Biochemist: Which surface does this nanobody cover on its target, the AbiEi antitoxin C-terminal domain-containing protein from Brevibacterium?

The target: MTQLFTAGEGLSHHQLVSLELDGLLTPLTQQCWVASGEPITPTVRSNALTTPPVKHVAFSHETAYWVWWGDGMSPETTSVSATKRKRVRSIHDGFHIHETLVPHGHTVKLGKNYVTSESATLYALLFDLCEDRVPPETSVAQARDLLLRIPAEARVAFATFLRGLYRRPRLTRLRKLAHLADPLIAHLG

The starting nanobody: QVQLQESGGGLVQAGGSLRLSCAASGRTSSIVLTGWYRQAPGKERELVATITRRGNIYYADSVRGRFTIARDNAKNTVYLQMNSLNPEDTAVYYCNAQTFIPPEGRIYEYWGQGTQVTVSS

Structure prediction before any mutation:
């Protein structure tokens, strides 16, 4: 039951910044802090984010990556993806709605919010790196940065996830990118 | 388990000065933030100034340059020096303290009873 301190919910933004400067609070978002020294888990990071004002979305891409494995403050723009085949209205309040649908079974509830699974998060990020406009060397470097910063078991699960995919756009390129970026995934074939 | 006692309020002419005191007693070692709020009749209570245990200070824009907050750790007392007072400063001034209590990592809030400051034109 980690306590979160949100600006305007008891203490003002200025008071929270003052306590941060004293070393008592650690910022998670522009508006949310946790007591310094408390364990910062994916559930804590999920609860620090503002719940999207629309239904049937989950945190995705960079936001979900930060939820699962992040260090420091959240991304400035909160990325979400649809969890159902309904049109989601555009949001302009610090959210970016991605066009891609979250794969069935890959929405996880962490505290009060929904997040794409670890593997679906990595898939979405690598999918974006497989665009024709992205230079191949840049794609490998960025994929390597994403994959090698996270625990081995998450990378093994992602390899299994990739093997289970069938008839998806860019799948051959995405698998090749993952193999080039991560020796563990390459070894698992 | 923290008690706060304000003093120093009163009636003063515009342009004058007052010094408010907030003496803390009880579990004062847990206090991490002390400050002053004020509430004029029919208005919301508003933050005036704060000081942290390490001396980080915040002032509301309306009082910056005129008010000074300071702490005397030996006396467990926080002061608000109010200079160049104007009628808009008329309010009840409240001392507020925040405590941080391990292992819970919770912040608890304590208020004094308030002291009246009246600035006549």
């Amino acid at each position: 039951m980690t306590q979160l301190f949100t600006a305007g919910e008891g203490l003002s933004h200025h008071q929270l910044v003052s306590l941060e400067l004293d070393g008592l609070l650690t910022p998670l978002t522009q508006q949310c802090w946790v007591a310094s020294g408390e364990p910062i888990t994916p559930t804590v990071r999920s609860n620090a984010l503002t719940t999207p004002p629309v239904k049937h979305v989950a945190f995705s891409h960079e936001t979900a990556y930060w939820v699962w494995w992040g260090d420091g403050m959240s991304p400035e723009t909160t990325s979400v993806s649809a969890t159902k085949r309904k049109r989601v209205r555009s949001i302009h309040d610090g959210f970016h709605i991605h066009e891609t649908l979250v794969p069935h079974g890959h929405t996880v509830k962490l505290g009060k919010n929904y997040v794409t699974s670890e593997s679906a998060t990595l898939y979405a990020l690598l999918f974006d790196l497989c665009e024709d406009r992205v230079p191949p060397e840049t794609s490998v470097a960025q994929a390597r940065d994403l994959l090698l910063r996270i625990p081995a078991e998450a990378r093994v699960a992602f390899a299994t996830f990739l093997r289970g995919l069938y008839r998806r756009p860019r799948l051959t390129r995405l698998r090749k990118l993952a193999h080039l970026a991560d020796p563990l995934i390459a070894h698992l074939g | 388990q923290v008690q706060l006692q304000e003093s120093g309020g009163g009636l003063v002419q515009a342009g004058g000065s007052l010094r408010l005191s907030c003496a803390a007693s009880g579990r004062t070692s847990s206090i991490v933030l002390t400050g002053w709020y004020r509430q004029a009749p029919g208005k919301e209570r508003e933050l005036v100034a704060t000081i942290t245990r390490r001396g980080n200070i915040y002032y509301a824009d309306s009082v910056r340059g005129r008010f000074t907050i300071a702490r005397d750790n030996a006396k467990n007392t926080v002061y608000l020096q109010m200079n160049s007072l104007n009628p808009e400063d008329t309010a009840v001034y409240y001392c507020n303290a925040q405590t941080f209590i391990p292992p819970e990592g919770r912040i608890y809030e304590y208020w004094g009873q308030g002291t009246q400051v009246t600035v006549s034109s």

Structural biologist: The site lies near the N-terminus, on a helical stretch from H14 to D22 and neighbouring loops and strands. Numbering runs sequentially along each chain, without an antibody scheme. All structures and binding changes here are computed predictions, not measurements.

Biochemist: The first step is L33I, in the nanobody's CDR1. Does predicted binding survive intact?

Structural biologist: The starting design has no reliable pose, so L33 has no assignable partners. Predicted binding weakens. The variant cannot be placed either, so contacts offer no explanation. The start remains our template, the best design so far.

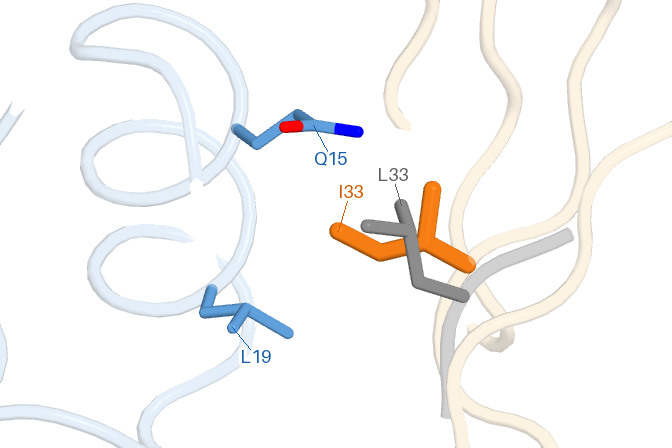
L33I near target Q15 and L19, with the old side chain gray, the new one orange and target residues blue. Only one of the repeated predictions is pictured each time, with dashes for its possible hydrogen bonds; the text goes by what most predictions agree on, which may be fewer bonds.

Biochemist: Does I107F, in CDR3, improve complementarity?

Structural biologist: I107 likewise has no defined contacts. Predicted binding improves greatly, and this becomes the template. A pose emerges with F107 against target F5, L11, L19, L24 and L25. The broad aromatic ring probably fills this hydrophobic patch better than isoleucine can.

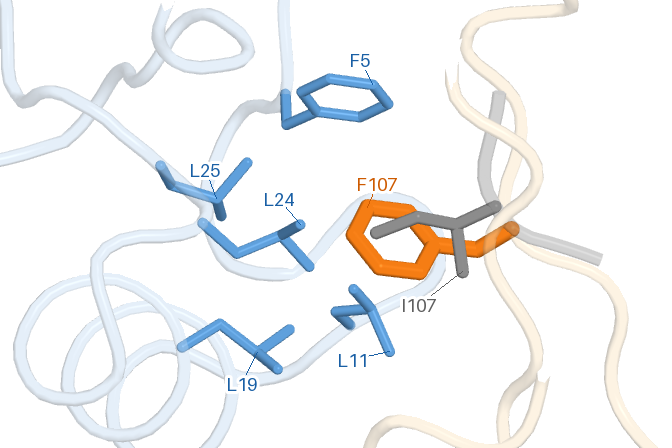
I107F with target F5, L11, L19, L24 and L25.

Biochemist: Does T52K+G55N+N56K, in CDR2, weaken or strengthen binding?

Structural biologist: The nanobody's T52 and N56 hydrogen-bond to target D22, while resting against S18 and L21 respectively. G55 grazes D22. Predicted binding weakens sharply, and no dependable pose remains. Lysines might seem suited to an aspartate, but may be too long to replace these short polar groups.

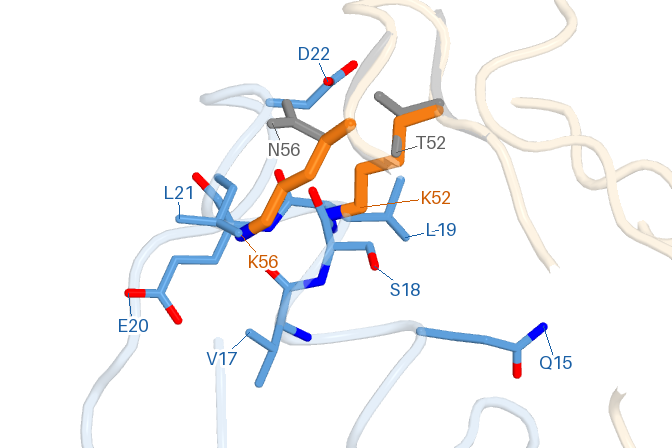
T52K and N56K, overlaid on the earlier pose, with target Q15 and V17 through D22.

Biochemist: How does T52S+R54F+Y58E affect the favourability of binding?

Structural biologist: Besides T52's contacts, R54 lies against target D22 and hydrogen-bonds to it through its backbone, while Y58 meets target H14. Computed favourability falls steeply, leaving the pose uncertain. Losing a positive charge near D22 and the ring against H14 could both contribute.

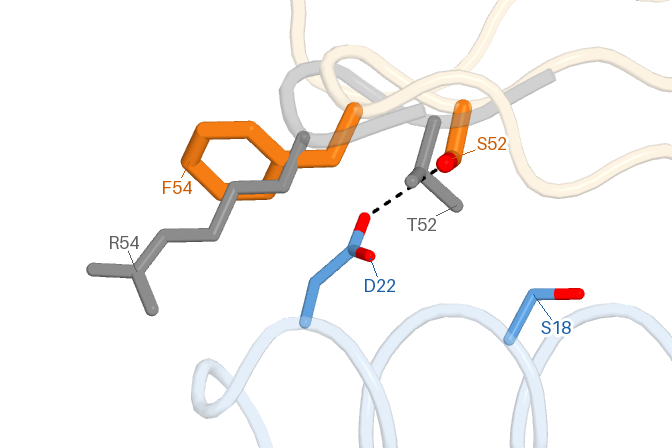
T52S and R54F with target S18 and D22.

Biochemist: Does binding withstand R53H+R54H+F107Y?

Structural biologist: R53 only brushes target D22, R54 bonds to it, and F107 occupies the hydrophobic patch. Predicted binding is far weaker, with no settled pose. Burying tyrosine's hydroxyl may be costly, though the histidines could also be responsible.

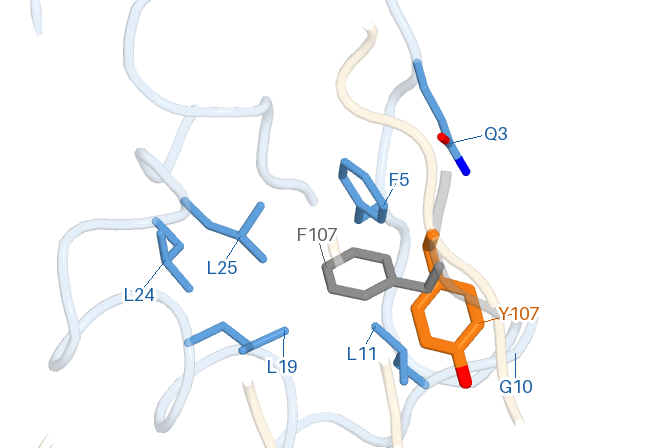
F107Y with target Q3, F5, G10, L11, L19, L24 and L25.

Biochemist: Does L33R+R54Y+F100A make a better fit?

Structural biologist: In the template, L33 touches target Q15, R54 engages D22, and F100 in CDR3 leans on L24. Modelled binding worsens greatly, and the nanobody cannot be reliably placed. Arginine may crowd the helix, while alanine gives up hydrophobic surface, but the effects are inseparable.

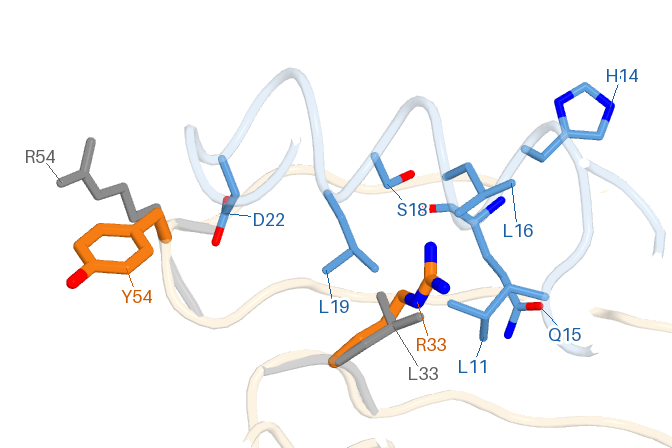
R54Y and L33R, overlaid on the earlier pose, with target L11, H14, Q15, L16, S18, L19 and D22.

Biochemist: Which way does R53S+F100I+F107Y move binding?

Structural biologist: These replace the light touch on target D22, the ring on L24 and the ring in the hydrophobic patch. Predicted binding weakens greatly, again without a trustworthy pose. Altering both phenylalanines may disrupt their packing, although F107Y is never tested alone.

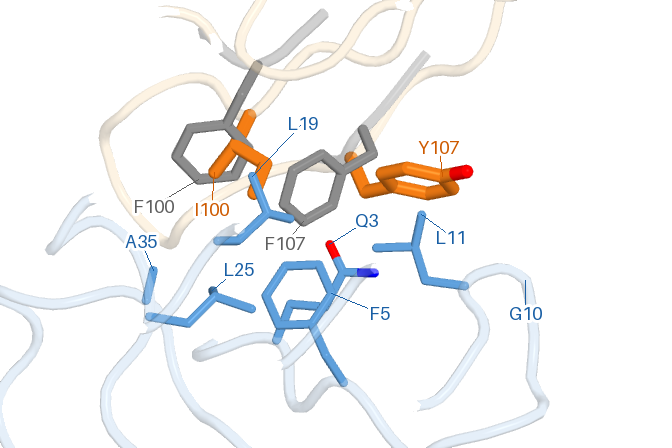
F107Y and F100I with target Q3, F5, G10, L11, L19, L25 and A35.

Biochemist: What does R53K+Q98Y+P102K do to the energetics?

Structural biologist: R53 skims target D22. In CDR3, Q98 contacts target L11, and P102 has no lasting partner. Binding is predicted to become more favourable, and all these replacements join the template. K53 makes a backbone hydrogen bond to D22, Y98 keeps the L11 contact, and K102 finds no stable partner. Tyrosine may cover the leucine better, but no replacement earns the credit alone.

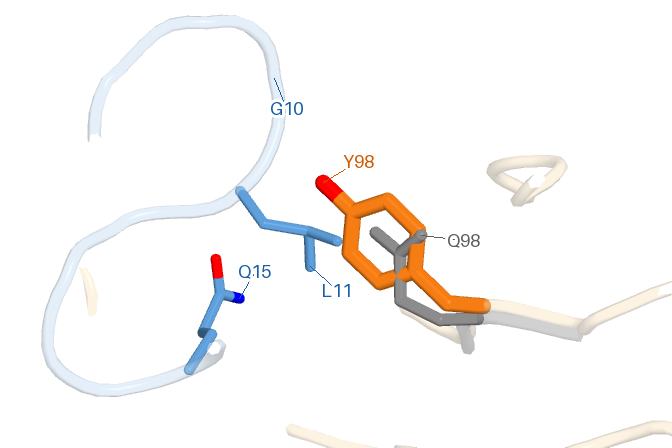
Q98Y with target G10, L11 and Q15.

Biochemist: Does binding hold up with F107T?

Structural biologist: F107 spans target F5 and the leucine cluster. Predicted binding drops sharply. T107 retains only F5, and new contacts from nanobody L47 to target Q15 and from F100 to L25 do not compensate. Threonine is probably too small and polar for the patch.

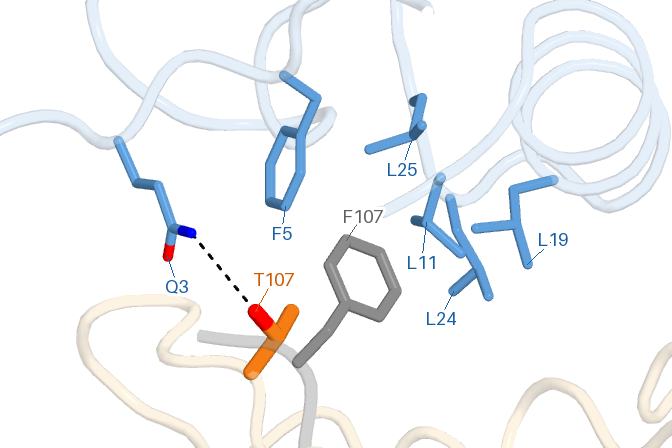
F107T with target Q3, F5, L11, L19, L24 and L25.

Biochemist: Is complementarity improved by L33P+N56V?

Structural biologist: L33 sits against target Q15, and N56 hydrogen-bonds to D22. Expected binding is much worse, and no clear pose forms. Valine's side chain cannot make that bond, and proline may distort CDR1.

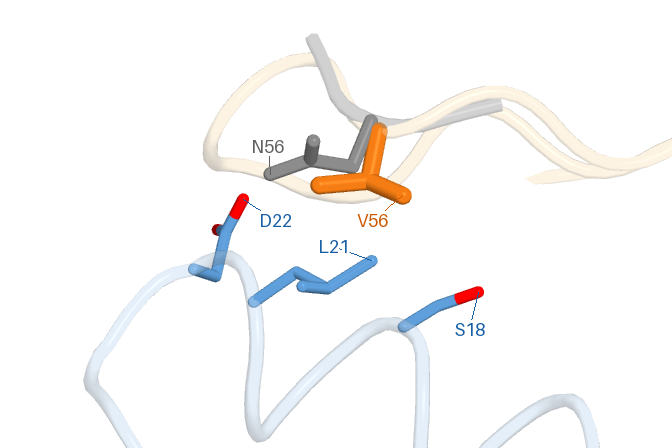
N56V, overlaid on the earlier pose, with target S18, L21 and D22.

Biochemist: Does R54K+G105M weaken or strengthen binding?

Structural biologist: R54 has its packing and backbone bond with target D22, while G105 in CDR3 just grazes Q3 and F5. Predicted binding strengthens, and the template takes both replacements. K54 keeps those D22 interactions and adds a hydrogen bond to that residue's backbone. M105 reaches target E38. The extra bond, the added packing or both could explain the gain.

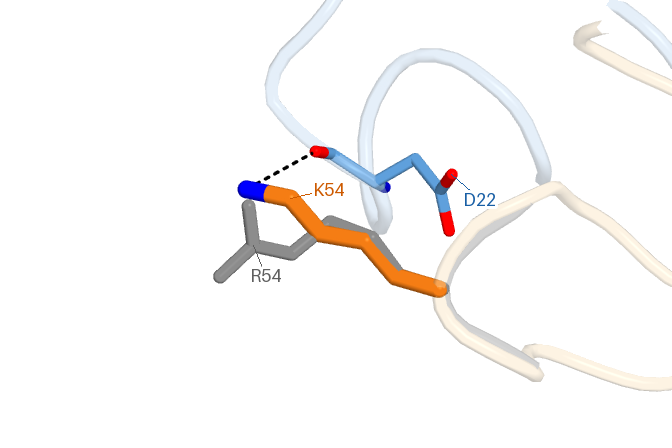
R54K with target D22.

Biochemist: How favourable is binding after T52S+N56L+F100I?

Structural biologist: T52 and N56 bond to target D22, and F100 now contacts F5, L24 and A35. Computed favourability goes far down, with the pose unresolved. Leucine removes a hydrogen-bonding group, while serine and isoleucine trim packing surface, and any of these might matter.

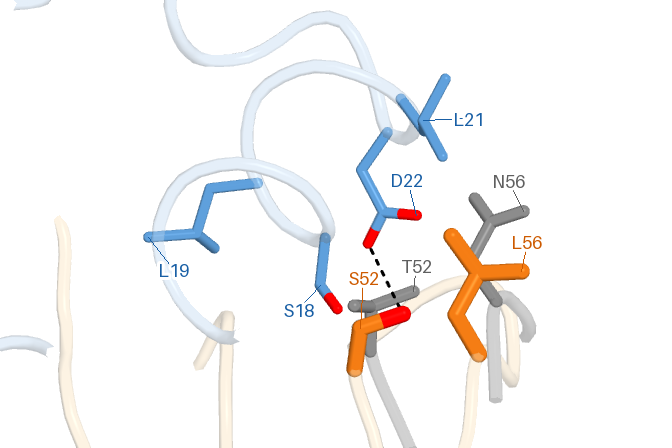
N56L and T52S with target S18, L19, L21 and D22.

Biochemist: Does binding survive K53N+G55N+F100L?

Structural biologist: K53's backbone bonds to target D22, G55 lightly touches it, and F100 covers F5, L24 and A35. Predicted binding weakens greatly. N53 keeps the backbone bond, but neither N55 nor L100 holds a persistent contact. The nanobody's M105 shifts from target E38 to A35, and F107 loses L24. This suggests that the ring at 100 supports CDR3 packing, though the asparagines may contribute to the loss.

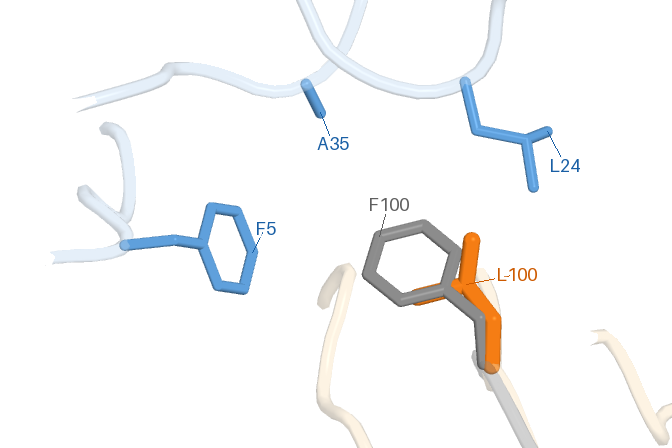
F100L with target F5, L24 and A35.

Biochemist: Does F107L improve the fit?

Structural biologist: F107 still contacts target F5, L11, L19, L24 and L25. Modelled binding is far worse. L107 touches only F5, which the nanobody's F100 loses, while L47 picks up target Q15 and M105 picks up A35. Hydrophobicity alone seems insufficient, so the ring's size and shape probably matter.

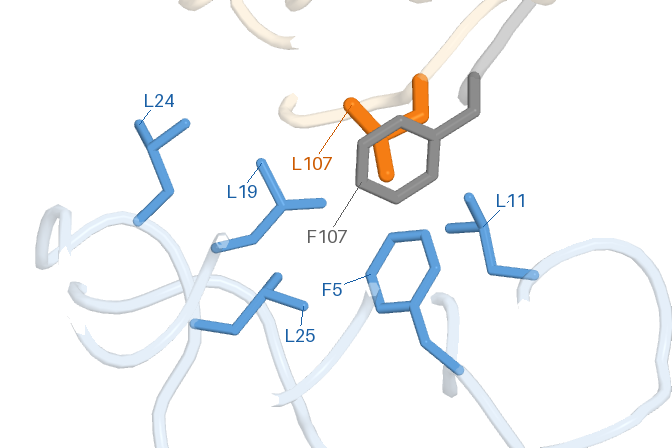
F107L with target F5, L11, L19, L24 and L25.

Biochemist: Is binding weaker or stronger with K53P?

Structural biologist: K53 hydrogen-bonds to target D22 through its backbone. Predicted binding is about steady, and the template stays. Proline, lacking a backbone NH, merely brushes D22, while nanobody N56 gains a hydrogen bond to the backbone of target L21. That may offset the loss.

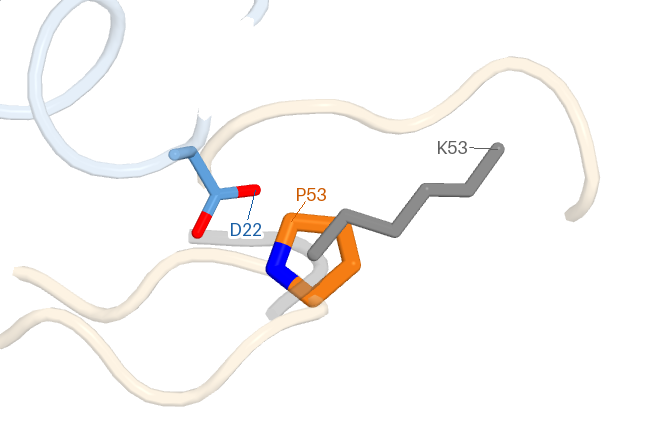
K53P with target D22.

Biochemist: Which design comes out best overall?

Structural biologist: It carries R53K+R54K+Q98Y+P102K+G105M+I107F. It has a confidently modelled interface and far better predicted binding than the start.

Its sequence: QVQLQESGGGLVQAGGSLRLSCAASGRTSSIVLTGWYRQAPGKERELVATITKKGNIYYADSVRGRFTIARDNAKNTVYLQMNSLNPEDTAVYYCNAYTFIKPEMRFYEYWGQGTQVTVSS

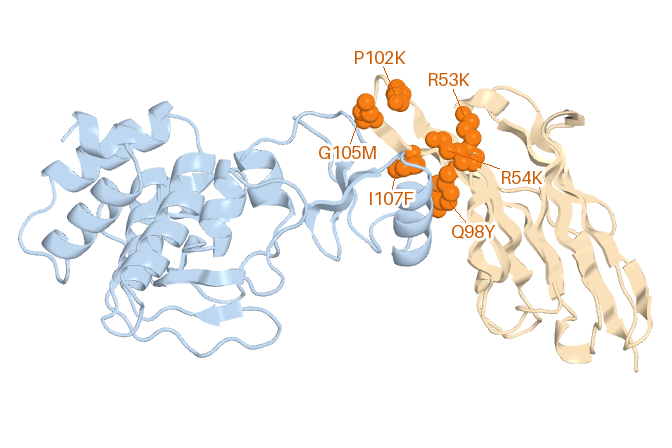
The final complex, with the target pale blue, the nanobody pale orange and side chains differing from the start as orange spheres.

Biochemist: What does this target want from a binder?

Structural biologist: The predictions favor phenylalanine at nanobody position 107, covering target F5 and the leucine cluster, which is the best-isolated preference. They also favor keeping F100 against F5, L24 and A35. Around target D22, they favor short hydrogen-bonding side chains at T52 and N56 and a positive residue at 54, while 53 tolerates proline. Y98 on target L11 and M105 on E38 accompany gains, though only in combinations.

The nanobody's V32 on target L19 and L24, L33 and Y37 on Q15, and Y58 on H14 complete the interface. The predictions argue against smaller, nonaromatic residues at 107. With less certainty, since the evidence is mostly from combined replacements, they also discourage tyrosine there, losing the ring at 100, changing L33, or putting long or nonpolar side chains in place of the short polar groups that hold D22.